The target is an N-acetyltransferase from Bacteroidota.

Target sequence: MPNISPPRTPAEWEAYYHLRYAVLRQPWGQPEGSERAEDDAHPTTTHALLLGPDGQALGVGRLHPSADQQGQVRFMAVHPQAQGQGVGRQVLEYLEAAARQQGLTEIVLHARQLAVPFYERLGYAVVAPSHTLFGTVPHFLMRKDL

Starting binder: GPALSGPPFRESYRELRRTFDAYKATTDPGEAFRYRRRLARILEKMMERAARIGGSIDEFVRFHRADSKFMNFLLLQVLAN

Co-folded model of the target and the binder:
Amino acid sequence: MPNISPPRTPAEWEAYYHLRYAVLRQPWGQPEGSERAEDDAHPTTTHALLLGPDGQALGVGRLHPSADQQGQVRFMAVHPQAQGQGVGRQVLEYLEAAARQQGLTEIVLHARQLAVPFYERLGYAVVAPSHTLFGTVPHFLMRKDL
Amino acid sequence: GPALSGPPFRESYRELRRTFDAYKATTDPGEAFRYRRRLARILEKMMERAARIGGSIDEFVRFHRADSKFMNFLLLQVLAN
């Protein structure tokens, strides 16, 4: 069974942020550091890391409370070599379990267009068009009741 | 379209600007976290309102000549994957 947990060691944090950058920022020419958020260090933020056998990050994501009883998932990323292996589902399910343990009753996220079918299969529904990141990446606001 | 130029969207944009100014001014991490949550909520409500009339906040920015750099930066800071 895959072992998903928060990053603990400096090497694990490095792998975690590297995958965020490589998947979510680097393809659109964004600078190093653009994958980091000020609230990553907030005590209520939950981080998920799935490590491969070589210590590389295969999947990452985070959850934070965003409104009364609502959580937001951000920074979902799956290593290209791990596509089609259920990694994204496992990371998201870990974050949903953490949300339930915190008493949250719904999750929102802003999905890239190509990821919408993935979230729909996992019980999320599109609420509205969100925004177009970098002028070229449409996003959709999605929600799931827990 | 013309429905996105109405007072509710302009009022939401002004609230967004005021909230962002307060966010920039704070040095307390707890306040900063609460402002980020409020910014996200304002943006999401604008998205939902736009969707009910067949539009999007991207159209609001274009139609109103809202500061697109500000909007893109803010969306990246608080909402984007």
């Amino acid at each position: 069974m895959p072992n998903i947990s928060p990053p603990r060691t400096p090497a694990e944090w490095e792998a975690y942020y590297h995958l965020r950058y490589a998947v979510l920022r680097q393809p659109w020419g964004q600078p190093e550091g653009s994958e980091r958020a000020e609230d990553d260090a907030h005590p209520t933020t939950t981080h998920a890391l799935l490590l491969g056998p070589d210590g590389q990050a295969l999947g990452v994501g985070r959850l934070h409370p965003s409104a009364d009883q609502q959580g937001q998932v951000r920074f979902m990323a799956v290593h290209p070599q791990a596509q089609g292996q259920g990694v994204g589902r496992q990371v998201l399910e870990y974050l949903e379990a953490a949300a339930r343990q915190q008493g949250l009753t719904e999750i929102v996220l802003h999905a890239r267009q190509l990821a919408v079918p993935f979230y729909e299969r996992l019980g999320y529904a599109v609420v509205a068009p969100s925004h177009t990141l970098f002028g070229t990446v449409p996003h959709f606001l999605m929600r799931k009741d827990l | 379209g013309p429905a996105l130029s109405g007072p509710p969207f302009r009022e939401s944009y002004r609230e967004l600007r005021r909230t962002f100014d307060a966010y920039k001014a704070t040095t307390d991490p707890g306040e900063a976290f609460r402002y980020r949550r409020r910014l996200a909520r304002i943006l999401e409500k604008m998205m939902e309102r736009a969707a009910r009339i067949g539009g999007s906040i991207d159209e609001f920015v274009r139609f109103h000549r809202a500061d697109s750099k500000f909007m893109n930066f803010l969306l990246l800071q608080v909402l984007a994957n």

All structures and binding effects reported here are computed predictions, and none is a measurement.

## Position 57

The edit is I to N at binder position 57, in helix 3, where isoleucine rests against the target's H131. Incorporating it is predicted to reduce affinity sharply, and the starting design remains the incumbent. The variant cannot be placed reliably on the target. A polar amide may be a poor substitute for a hydrophobic side chain here, in the interface or in the binder's own fold.

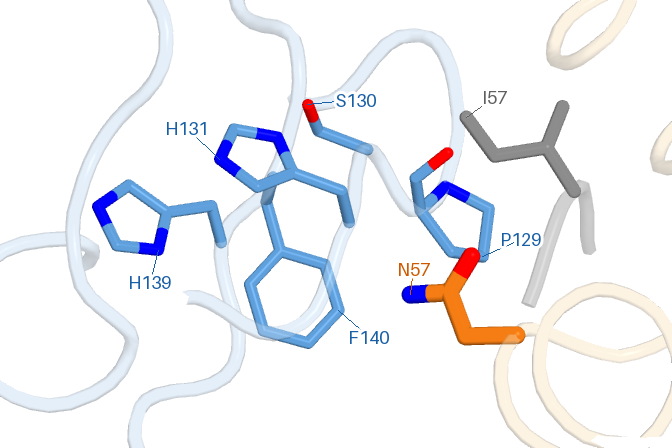
I to N at 57, overlaid on the earlier design's pose near P129, H131 and H139, with the old side chain gray, the new one orange and target residues blue. Only one of the repeated predictions is pictured each time, with dashes for its possible hydrogen bonds; the description keeps to bonds found in a majority of the models.

## Position 56

Loop residue S56, which only grazes the target's P129, changes to T. Predicted recognition of the target improves, and this variant becomes the incumbent. T56 sits against P129 and the binder's D58 settles against the target's T132, although hydrogen bonds to the target's S66 and Q72 are lost. Threonine's extra methyl group probably supplies a nonpolar surface for the proline ring.

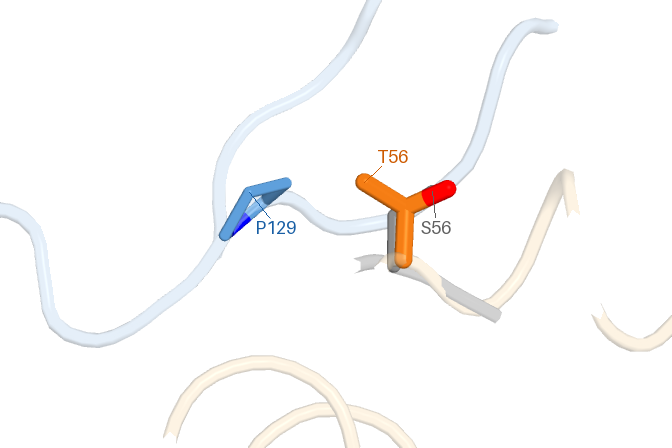
S to T at 56, beside the target's P129.

## Position 33

The binder is altered by F to T at position 33, in helix 2, where the ring lies against the target's D39 and H42. Its modelled grip is greatly loosened, and the edit is dropped. T33 reaches only H42, and the binder's Y23 loses its hydrogen bond to the target's E38. Threonine seems too small to span this patch.

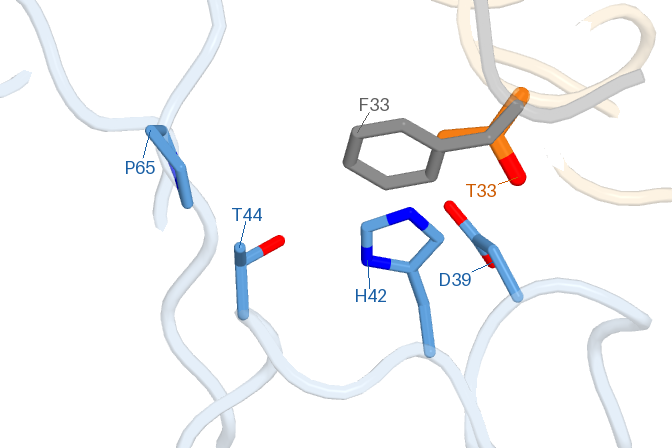
F to T at 33, with the target's D39 and H42.

## Position 79

The edit is L to F at position 79, in helix 4, where leucine contacts the target's H110. Incorporating it is expected to reduce affinity severely, so the incumbent stands. F79 still meets H110, but the binder's E44 loses both its hydrogen bond and its packing with that histidine. The rigid ring may disturb the fit of its neighbors.

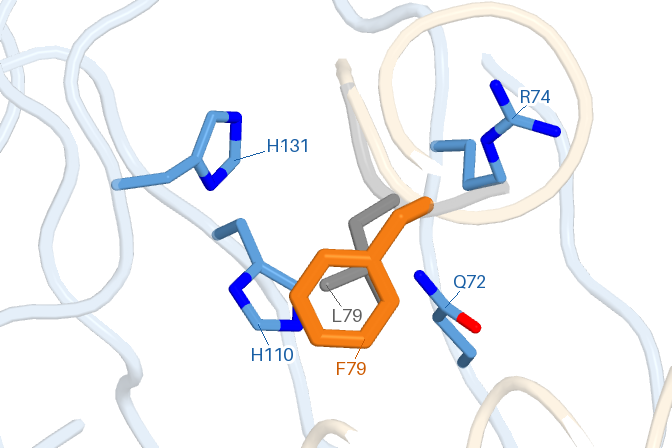
L to F at 79, with the target's Q72, R74 and H110.

## Position 44

E44, in helix 2, hydrogen bonds to the target's H110 and lies against both it and L141. In the E to F variant, predicted recognition is far poorer, and the edit is discarded. No dependable binding arrangement emerges. Phenylalanine cannot replace the carboxylate's hydrogen bond, which plausibly matters here, and it also adds bulk.

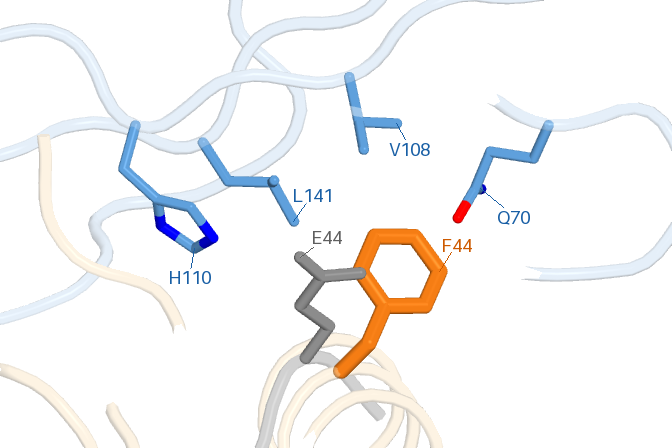
E to F at 44, with the target's H110 and L141.

## Position 32

The binder is altered by A to W at position 32, in helix 2, where alanine just brushes the target's E38. Its computed grip is much weakened, and alanine stays. The variant's placement on the target is uncertain. A broad, rigid indole may fit badly here, and it brings no charge to complement the glutamate.

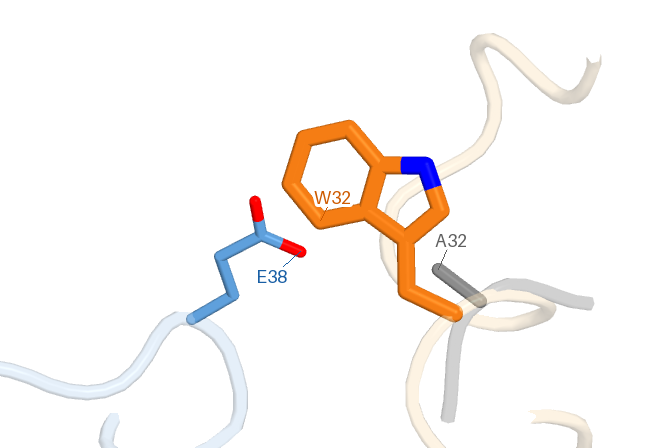
A to W at 32, overlaid on the earlier design's pose by the target's E38.

## Position 47

The edit is M to R at position 47, in helix 2, where methionine nestles against the target's H110 and S130. Incorporating it is predicted to cut affinity heavily, and it is not kept. The modelled complex is too uncertain to read contacts from. A charged guanidinium group is probably ill suited to a spot that neutral methionine fills.

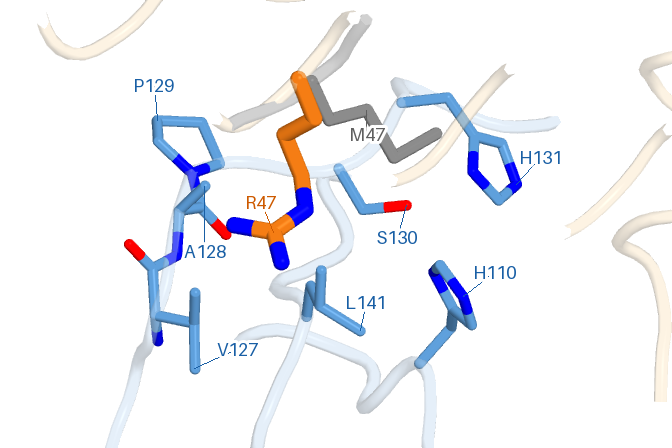
M to R at 47, overlaid on the earlier design's pose near the target's H110 and S130.

## Position 75

L75, in helix 4, touches the target's H131. In the L to F variant, predicted recognition improves, making this the new incumbent. The ring contacts the target's H110, H131, L133 and H139, and the binder's D58 and N72 gain hydrogen bonds to H131. Some contacts go, including the one between the binder's I57 and H131. An aromatic ring appears to fill this histidine-rich pocket more completely than leucine does.

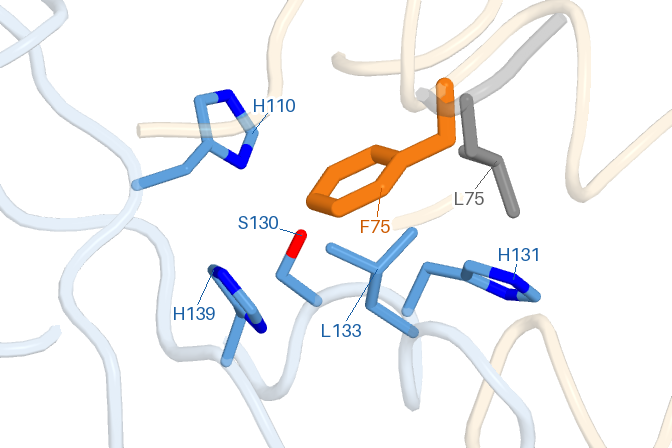
L to F at 75, among the target's H110, H131, L133 and H139.

## Position 51

The binder is altered by A to F at position 51, in helix 2, where alanine rests on the target's A128. Its predicted grip is essentially unchanged, and the incumbent stays. F51 spreads across the target's V127, A128 and P129. There is evidently room for a ring, but the contacts do not explain why the wider footprint brings no gain.

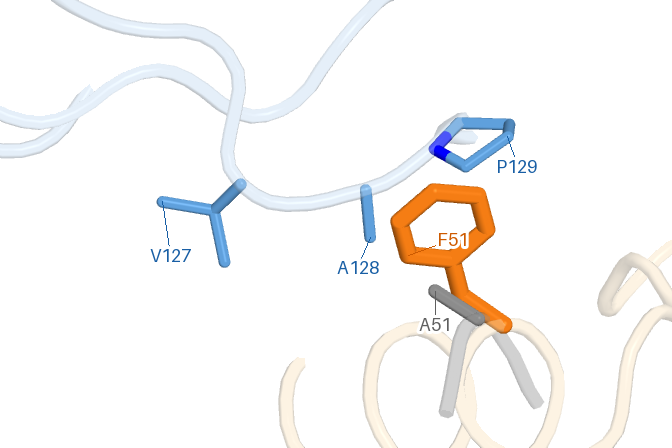
A to F at 51, with the target's V127, A128 and P129.

## Position 80

The edit is A to N at position 80, in the terminal loop, whose backbone hydrogen bonds to the target's R74. Incorporating it is expected to reduce affinity greatly, and it is set aside. N80 keeps that bond and adds hydrogen bonds to the target's H131 and H139. These contacts do not account for the result, though stripping water from an amide can cost more than its new bonds repay.

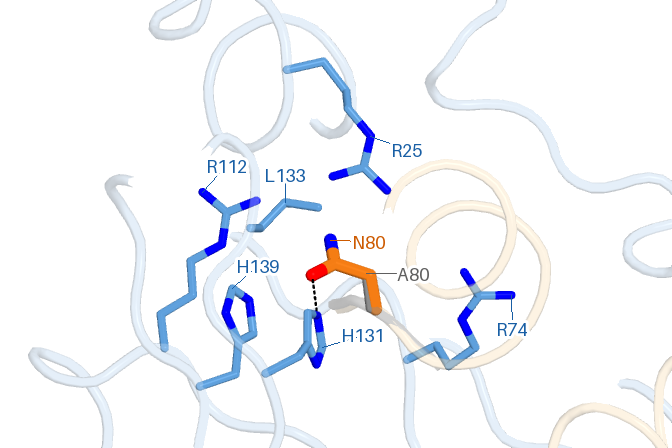
A to N at 80, with the target's R74, H131 and H139.

## Position 32

A32, still only skimming the target's E38, changes to R. Predicted recognition is better than the incumbent's, and the edit is carried forward. R32 forms a salt bridge with E38, and the binder's R37 gains a hydrogen bond to the backbone of the target's P65. Since tryptophan fares badly here, the benefit likely comes from a positive charge on a flexible chain rather than from size.

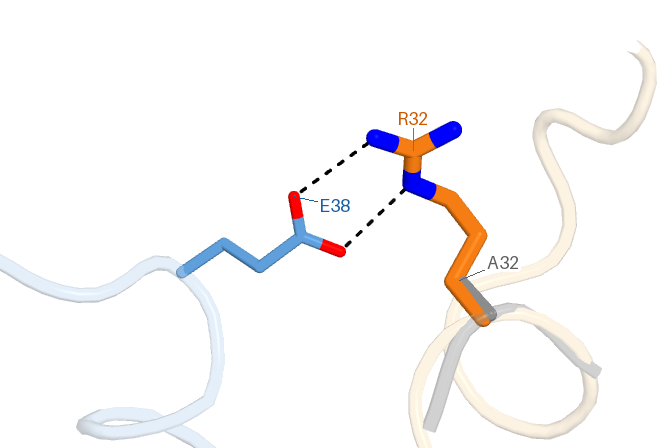
A to R at 32, beside the target's E38.

## Position 36

The binder is altered by R to E at position 36, in helix 2, where arginine forms salt bridges with the target's E38 and D39 while lying near the target's like-charged R74. Its modelled grip is drastically loosened, so arginine stays. E36 puts negative charge beside both acidic residues. The binder's R37 picks up a salt bridge to D39, but this apparently cannot offset the repulsion and lost pairing.

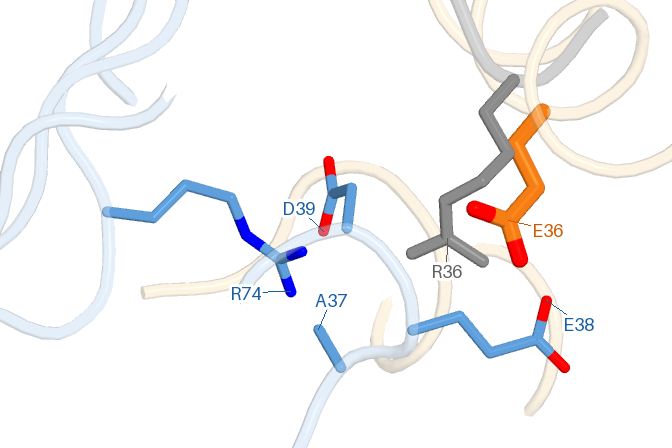
R to E at 36, with the target's E38, D39 and R74.

## Position 36

The edit is R to Y at position 36, again replacing the partner of the target's E38 and D39. Incorporating it is predicted to lower affinity steeply, and the incumbent holds. The variant has no trustworthy placement on the target. A neutral side chain fares badly too, which suggests that the positive charge itself is needed.

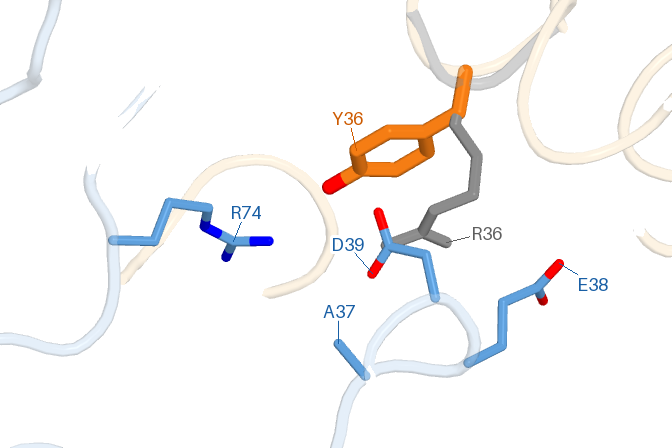
R to Y at 36, overlaid on the earlier design's pose near the target's E38, D39 and R74.

## Position 75

The binder's F75, surrounded by the target's H110, H131, L133 and H139, changes to N. Predicted recognition is far poorer, and phenylalanine is retained. N75 touches only H131, and the binder's D58 and N72 lose their hydrogen bonds to it. This reverses gains seen with phenylalanine and suggests that the pocket favors a large nonpolar occupant.

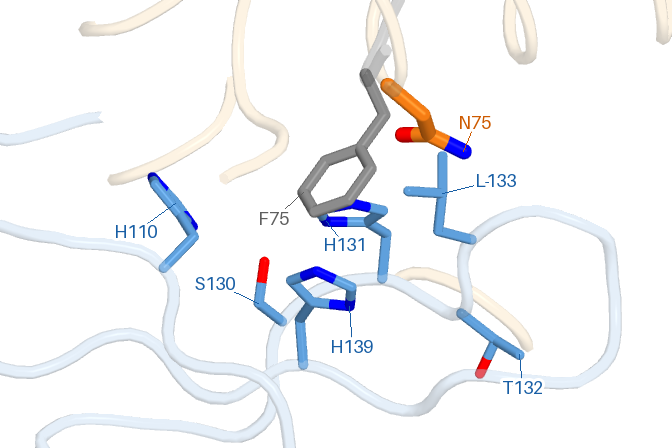
F to N at 75, among the target's H110, H131, L133 and H139.

## Position 37

The binder is altered by R to Q at position 37, in helix 2, where arginine leans on the target's S66 and hydrogen bonds to the backbone of P65 and S66. Its computed grip stays about as it was, and the edit is not adopted. Q37 keeps the P65 bond and the packing with S66. A long hydrogen bond donor seems sufficient, charged or not.

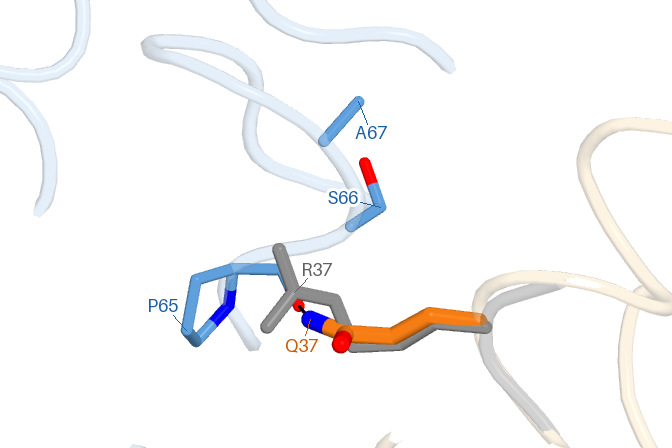
R to Q at 37, with the target's P65 and S66.

## Position 47

The edit is M to R at position 47, now in a binder carrying F75 and R32, with methionine still against the target's H110 and S130. Incorporating it is expected to reduce affinity, so methionine stays. R47 contacts the target's S130 and L141 but leaves H110, and the binder's E44 also loses packing with that histidine. The drop is milder than before, but again suggests that arginine fits poorly beside H110.

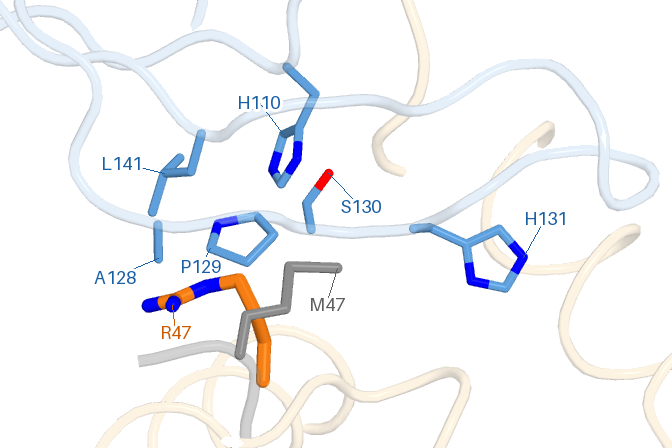
M to R at 47, with the target's H110, S130 and L141.

## Position 79

L79 now contacts the target's H110 and makes a backbone hydrogen bond to its Q72. In the L to F variant, predicted recognition is much poorer, and leucine is kept. F79 retains H110 but loses the Q72 bond, and contacts from helix 2 to the target's E38, D39 and P65 fall away. The losses differ from the earlier attempt, but both fit a ring that unsettles the wider interface.

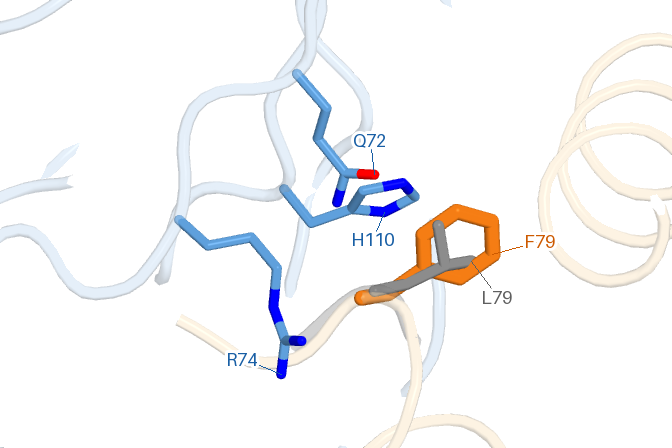
L to F at 79, with the target's Q72, R74 and H110.

## Position 5

The binder is altered by S to A at position 5, a loop residue with no lasting target contact. Its predicted grip is about the same, and the incumbent is unchanged. A5 makes no consistent contact either, so the lost hydroxyl probably plays no part in the interface.

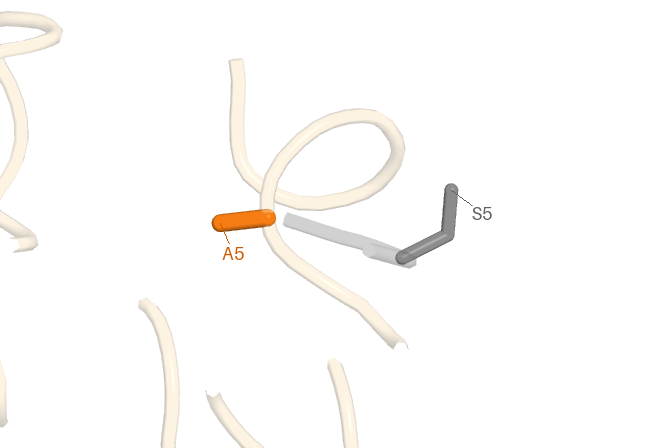
S to A at 5, with the old binder overlaid on the new pose and no target residue near enough to draw.

## The resulting design

The best design carries S to T at position 56, L to F at position 75 and A to R at position 32. It is predicted to bind far better than the starting binder, with a confidently modelled interface.

Final binder: GPALSGPPFRESYRELRRTFDAYKATTDPGERFRYRRRLARILEKMMERAARIGGTIDEFVRFHRADSKFMNFLFLQVLAN

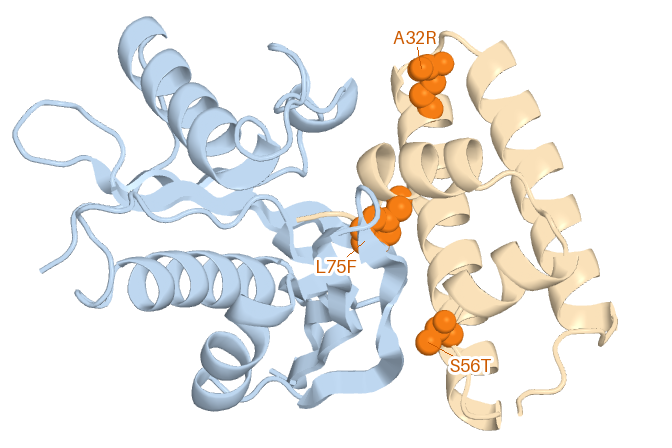
The whole final complex, with the target pale blue, the binder pale orange and side chains that differ from the start as orange spheres.

## What the target wants

At the target's acidic E38 and D39, the predictions favor arginine at binder positions 32 and 36, with phenylalanine at 33 covering D39 and H42. They disfavor tryptophan at 32, threonine at 33, and glutamate or tyrosine at 36.

The target's H110, H131, L133 and H139 are best served by an aromatic ring at binder position 75. Around H110, the predictions favor hydrogen-bonding glutamate at 44, neutral methionine at 47 and leucine at 79. Threonine at 56 suits the target's P129, and the backbone of the binder's C-terminal residues hydrogen bonds to the target's R25, Q72 and R74.

On this face, the edits to avoid are phenylalanine at 44 or 79, arginine at 47, and asparagine at 57, 75 or 80. Positions 5, 37 and 51 tolerate the substitutions tried, and as positions 51 and 80 show, extra contacts alone need not improve predicted binding.